# A nanobody against a SWIM-type domain protein from Sulfolobaceae

The target was a SWIM-type domain-containing protein from Sulfolobaceae, or possibly one domain of it: MYPYLIIKRNYMDSRIYLFAINSEKNPLKSYIVRIELGKYVKASCSCKGFAIRGNCKHIKICMRKIRCNKKIQ

The starting binder was a nanobody (VHH): QVQLQESGGGLVQAGGSLRLSCTASGRTRNIYVTGWFRQAPGKEREFVATVNDLEDTTDYADSVKGRFTISRDNAKNTVYLQMNSLKPEDTAVYYCAASRRYRAYRAEDFDYWGQGTQVTVSS

The site on the target combined a stretch of strand and loop from L37 to A43, a patch around F50 and G54, and a helix bearing I59, K60, M63, R64 and R67. Target V41 and M63 offered nonpolar surface in otherwise basic surroundings. The binder's CDR1 reached from the strand to F50, CDR2 faced the helix, and CDR3 ran alongside target K39 to V41.

Residues are numbered sequentially along each chain, without an antibody numbering scheme. Every structure and every effect on binding described here was computed, and none was measured.

## CDR1 at the F50 patch and the strand

The first design changed R to N at position 29 and was predicted to weaken binding greatly. In the starting design, this CDR1 arginine lay against target F50 and G54 and formed a hydrogen bond to the backbone of A51. With asparagine, the binder could not be placed reliably, so no new contacts could be assigned. The shorter side chain probably lacked the reach to serve this patch.

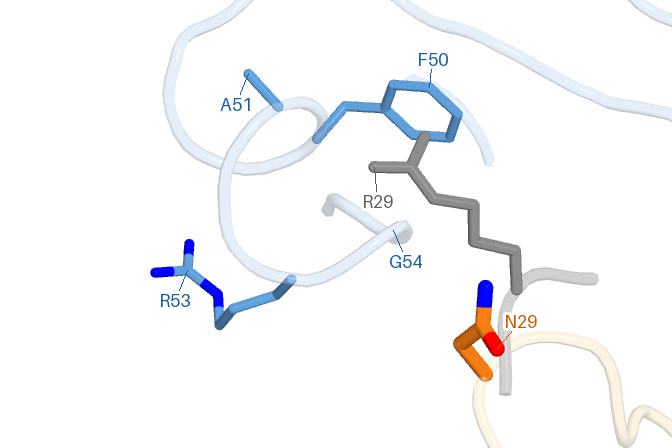
R to N at binder position 29 is shown near target F50, A51, R53 and G54, with the old side chain gray, the new one orange and target residues blue. Each close-up shows one of several predicted models, with close polar atoms joined by dashes; the text follows the consensus of the predictions, so the two can differ.

Substituting Y to L at position 32, also in CDR1, made predicted binding much weaker. The tyrosine had rested on target V41, whereas the leucine design had no dependable binding geometry. Leucine is ordinarily a good partner for valine, which suggested that the size or flat shape of the ring mattered beyond its nonpolar character.

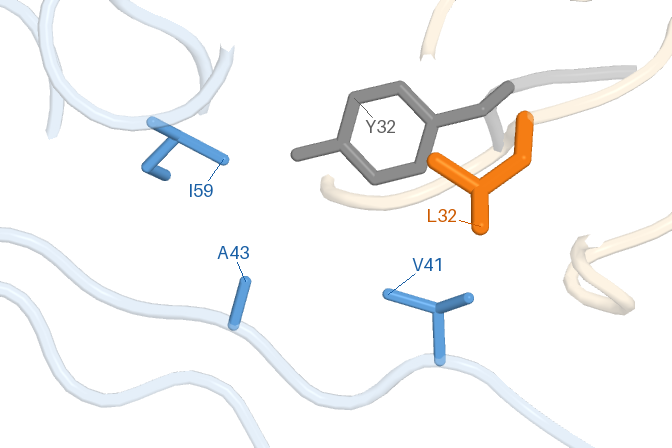
Y to L at binder position 32, overlaid on the earlier design's pose, with target V41, A43 and I59.

## CDR3 along the target backbone

With Y to W at position 102, predicted binding was essentially unchanged. Binder Y102 had touched target V41 and M63 while its backbone hydrogen-bonded to that of K39. Tryptophan kept the packing and extended it to target L37 and R67, but the K39 bond disappeared, as did a hydrogen bond from the backbone of binder L54 to target R67. The broader packing may have just offset these losses. The substitution was not kept.

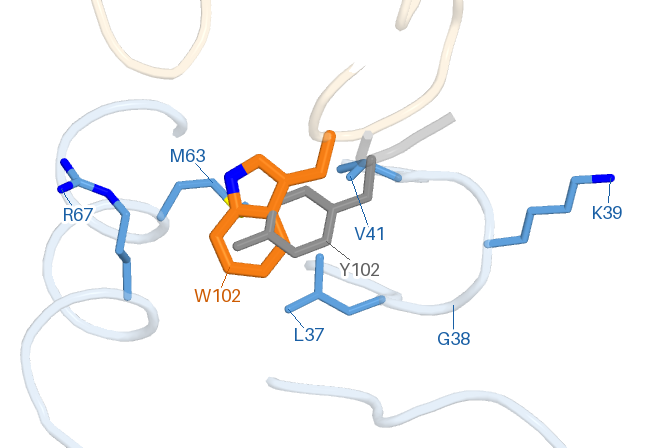
Y to W at binder position 102, among target L37, G38, K39, V41, M63 and R67.

Changing R to I at position 100 was predicted to diminish binding. The arginine had lain against target Y40, with its main chain hydrogen-bonded to that of V41, and the isoleucine design's placement was uncertain. A long, cationic side chain suits an aromatic neighbor, and a short, branched one may have been a poor substitute.

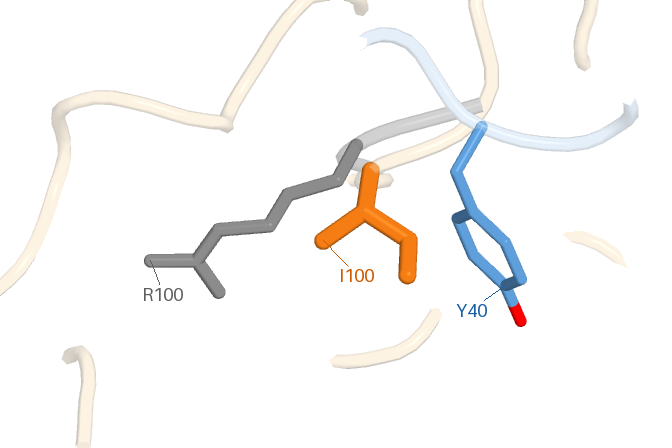
R to I at binder position 100, overlaid on the earlier design's pose, beside target Y40.

The next design combined R to I at position 100 with Y to L at position 102, and predicted binding was far weaker than for the starting design. No trustworthy arrangement emerged to show what became of the contacts with target K39, Y40, V41 and M63. Because the drop exceeded that for isoleucine alone, leucine probably added to the harm, although it was never examined by itself.

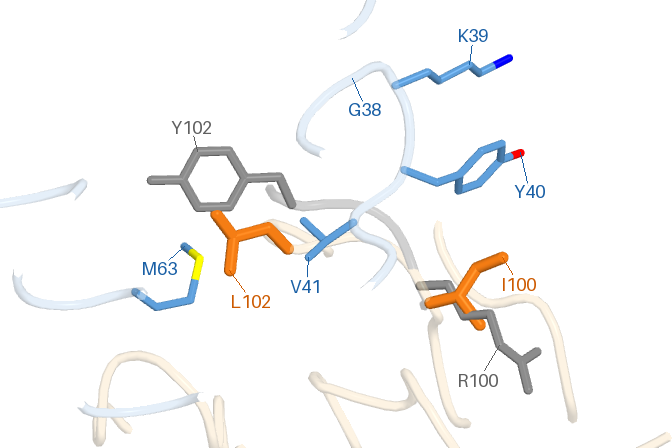
R to I at binder position 100 and Y to L at position 102, with target G38, K39, Y40, V41 and M63.

## CDR2 against the helix

A change of L to Y at position 54 was predicted to weaken binding sharply. Binder L54 had bridged the target's strand and helix by touching V41 and M63, while its backbone hydrogen-bonded to R67. The tyrosine design found no well-defined position, possibly because a long, rigid ring with a polar tip did not fit the space that leucine occupied.

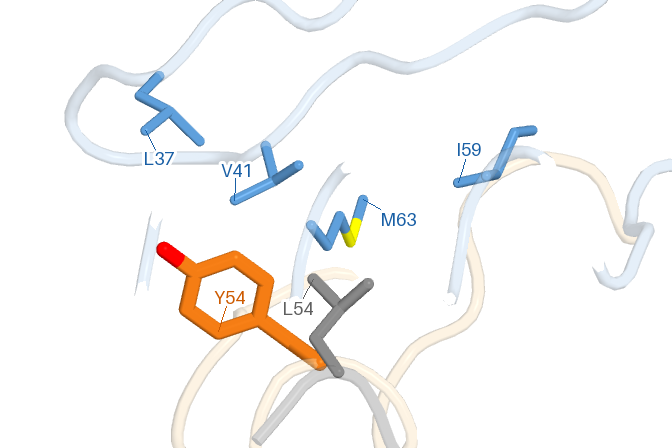
L to Y at binder position 54, with target L37, V41, I59 and M63.

Predicted binding was weaker after substituting E to Y at position 55. Both side chains lay against target R67, but with tyrosine the backbone hydrogen bonds from binder L54 to target R67 and from binder Y102 to target K39 were lost. The bulky ring may have shifted how the loops sat, so that a contact preserved locally came at a cost elsewhere.

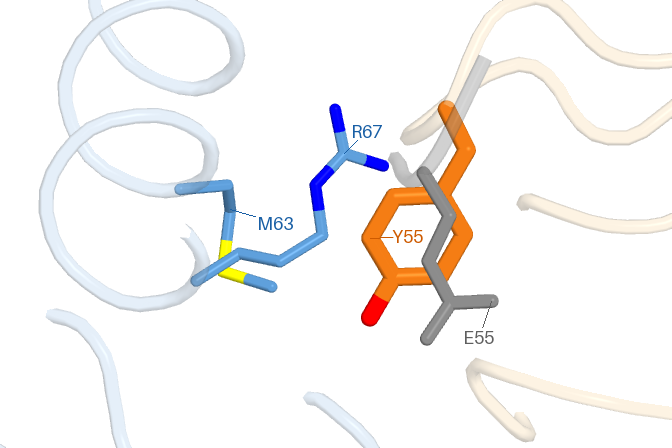
E to Y at binder position 55, next to target M63 and R67.

## The strand and its flanking surfaces

Exchanging N to R at position 30 was predicted to diminish binding severely. This CDR1 asparagine had nestled against target K42 and A43 and hydrogen-bonded to the A43 backbone. The arginine complex was too uncertain to interpret. Arginine was plausibly too long to reproduce that close bond, and it would also have brought positive charge near target K42.

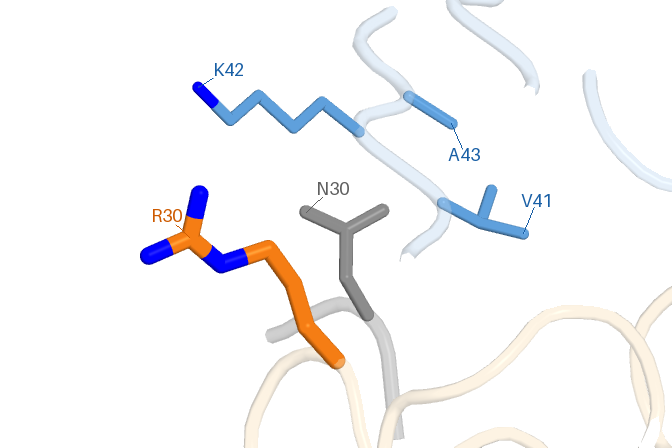
N to R at binder position 30, with target V41, K42 and A43.

The design carrying R to W at position 29 had much weaker predicted binding. Tryptophan might seem a natural partner for target F50, yet no reliable complex replaced the one in which arginine had touched F50, G54 and the A51 backbone. Together with the asparagine result, this suggested a need for a long, flexible side chain with a hydrogen-bonding tip.

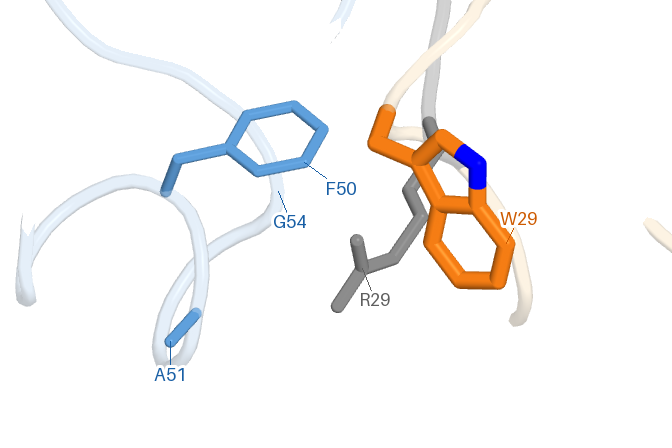
R to W at binder position 29, overlaid on the earlier design's pose, with target F50, A51 and G54.

Reversing a CDR3 charge, R to E at position 100, was predicted to weaken binding greatly. Arginine's neighbor had been the ring of target Y40, and the glutamate design could not be positioned with confidence. Like isoleucine, glutamate probably covered that ring less well. The basic character of the wider site was thus a poor guide to this particular position.

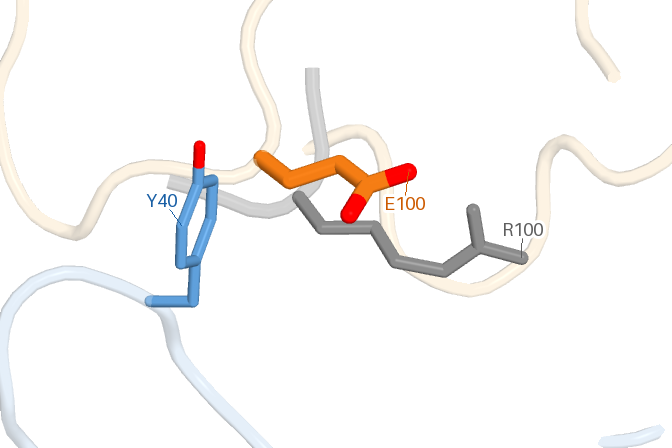
R to E at binder position 100, beside target Y40.

Predicted binding was also far weaker with L to V at position 54. The modelled complex was unreliable, but valine, shorter and branched nearer the backbone, may have failed to span target V41 and M63 as leucine had. With both a larger and a smaller residue disfavored, this position appeared to demand a close fit. The starting design remained the best design so far.

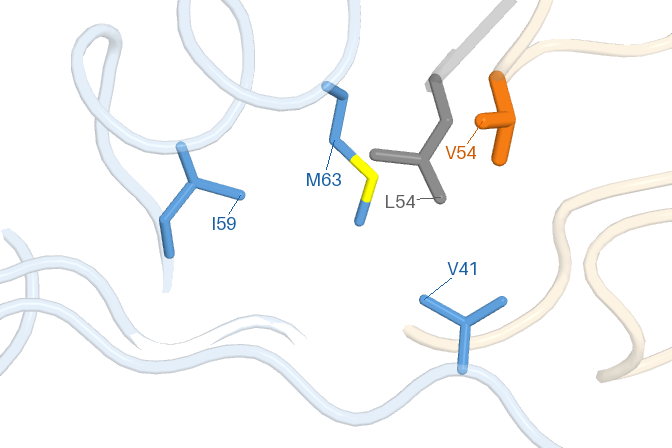
L to V at binder position 54, with target V41, I59 and M63.

Pairing E to L at position 55 with Y to Q at position 102 was predicted to strengthen binding. Where glutamate had rested on target R67, leucine only grazed M63 and R67. Glutamine gave up tyrosine's contact with target M63, kept the V41 packing and the backbone bond to K39, and added a hydrogen bond to the backbone of G38. An amide suits exposed loop backbone, so that bond was a plausible contributor, but neither substitution was tried alone and the credit belonged to the pair. Both were carried forward.

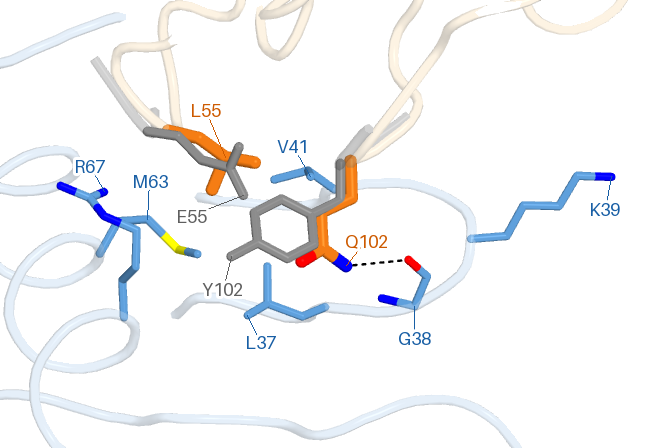
E to L at binder position 55 and Y to Q at position 102, with target L37, G38, K39, V41, M63 and R67.

On that background, D to E at position 56 was predicted to boost binding further. In the best design so far, this CDR2 aspartate had formed a salt bridge with target K60. Glutamate paired instead with target R64 and R67. Its extra methylene group probably let the same negative charge reach the arginines farther along the helix. This substitution was retained as well.

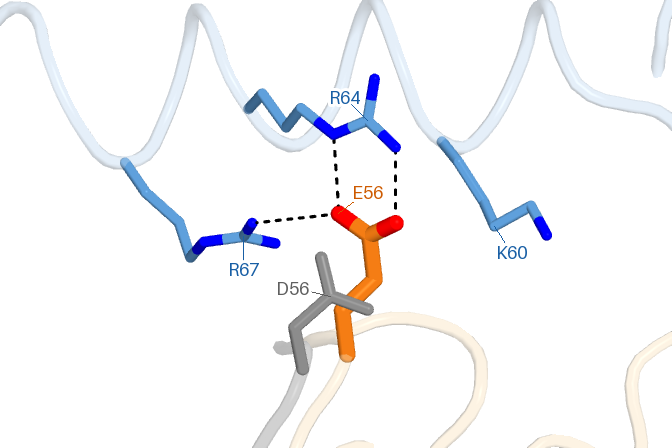
D to E at binder position 56, with target K60, R64 and R67.

A design with L to Q at position 54 and Q to W at position 102 gave much weaker predicted binding than the best design so far. It put a polar amide where leucine had met target V41 and M63, and it removed the side chain that bonded to target G38. No credible binding arrangement resulted. Tryptophan had been tolerated at position 102 earlier, which cast some suspicion on position 54, but the background had since changed and the effects could not be separated.

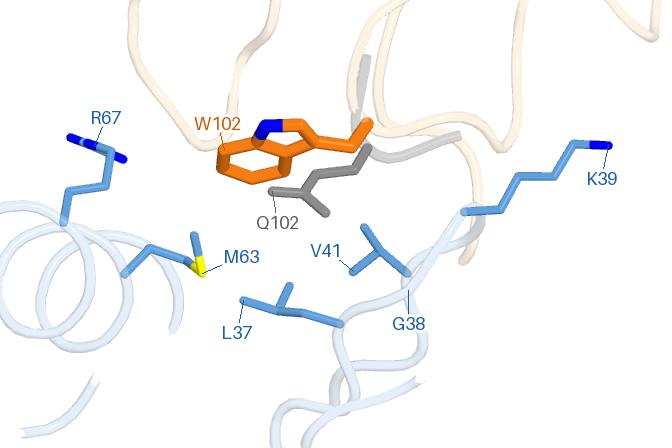
Q to W at binder position 102, overlaid on the earlier design's pose, with target L37, G38, K39, V41, M63 and R67.

Substituting N to K at position 30 was predicted to diminish binding greatly. Asparagine's fit against target K42 and A43 gave way to an ill-defined complex. Lysine echoed the earlier arginine result, although these designs could not reveal whether length, positive charge or loss of the A43 hydrogen bond was chiefly responsible.

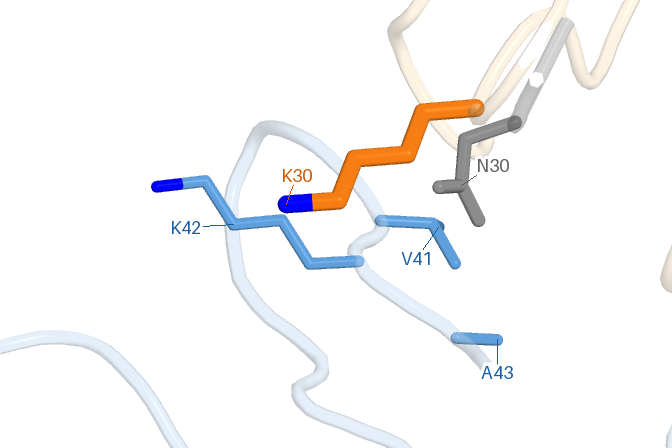
N to K at binder position 30, overlaid on the earlier design's pose, with target V41, K42 and A43.

## CDR2 beside target K60

Predicted binding became weaker with D to T at position 53. The aspartate had formed a salt bridge with target K60, whereas threonine made only glancing contact with that lysine. The small, neutral side chain apparently gave up the charge pairing and supplied little in return.

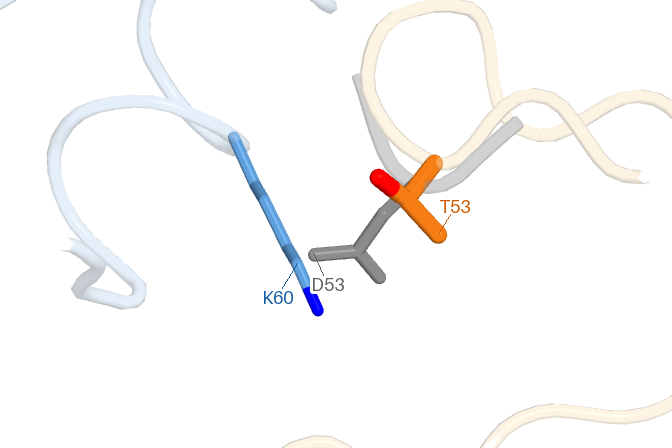
D to T at binder position 53, beside target K60.

Changing D to P at position 53 was predicted to weaken binding drastically. Proline could not form the salt bridge to target K60, and the binder's placement became uncertain. Because proline also restricts the backbone and lacks an amide hydrogen, it may have distorted the loop that presented binder L54. Neither threonine nor proline was carried forward.

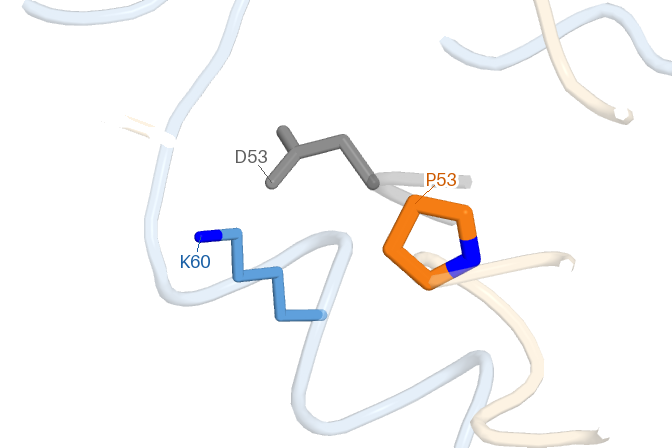
D to P at binder position 53, beside target K60.

With D to W at position 53, predicted binding was stronger. The salt bridge was lost here too, but tryptophan lay against target K60 and reached target N55. Its broad ring can cover the hydrocarbon part of a lysine and interact favorably with its charge, which probably more than repaid the loss in a way that threonine and proline could not. The substitution was kept.

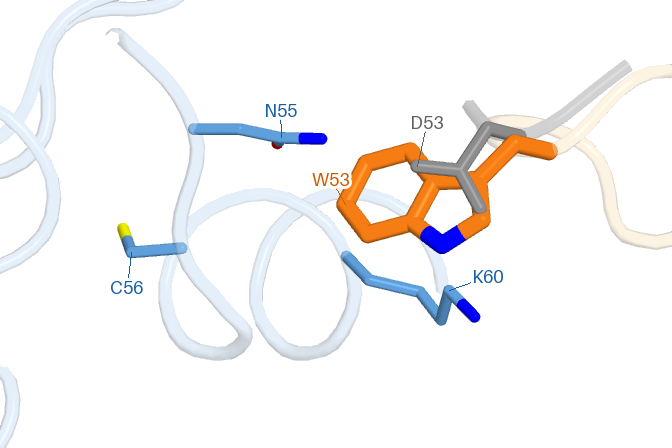
D to W at binder position 53, with target N55, C56 and K60.

## The interface as a whole

The best design overall carried D to W at position 53, E to L at position 55, D to E at position 56 and Y to Q at position 102. Its predicted binding was much stronger than that of the starting design, and its interface was modelled with confidence.

Its sequence was: QVQLQESGGGLVQAGGSLRLSCTASGRTRNIYVTGWFRQAPGKEREFVATVNWLLETTDYADSVKGRFTISRDNAKNTVYLQMNSLKPEDTAVYYCAASRRQRAYRAEDFDYWGQGTQVTVSS

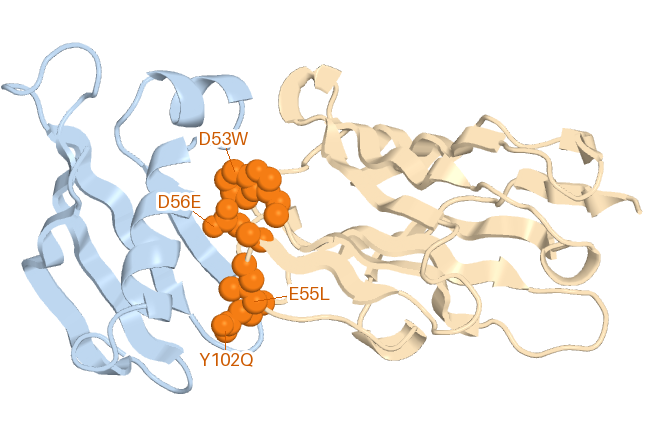
The whole final complex, with the target pale blue, the binder pale orange and the side chains that differ from the start as orange spheres.

Along the target's strand and the neighboring patches, the predictions favored the binder's original residues. These were a long arginine at position 29 against target F50, a compact amide at 30 for the A43 backbone, an aromatic ring at 32 on V41, and a leucine at 54 between V41 and M63. Arginine was also preferred at binder position 100, although in the final complex it kept only its backbone bond to target V41, so packing on Y40 may not fully explain that preference.

Against the basic helix, the predictions favored a broad aromatic residue at binder position 53 for target N55 and K60, and an acid at 56 long enough to reach R64 and R67. Leucine at 55, which finally rested on target M63 and R67, was favored jointly with glutamine at 102, which bonded to the target backbone at G38 and K39.

The predictions argued against long, basic residues at binder position 30, threonine or proline at 53, tyrosine at 55, and every replacement tried at 29, 32, 54 and 100. They also suggested that added bulk was of little use where it cost backbone hydrogen bonds to target K39 and R67.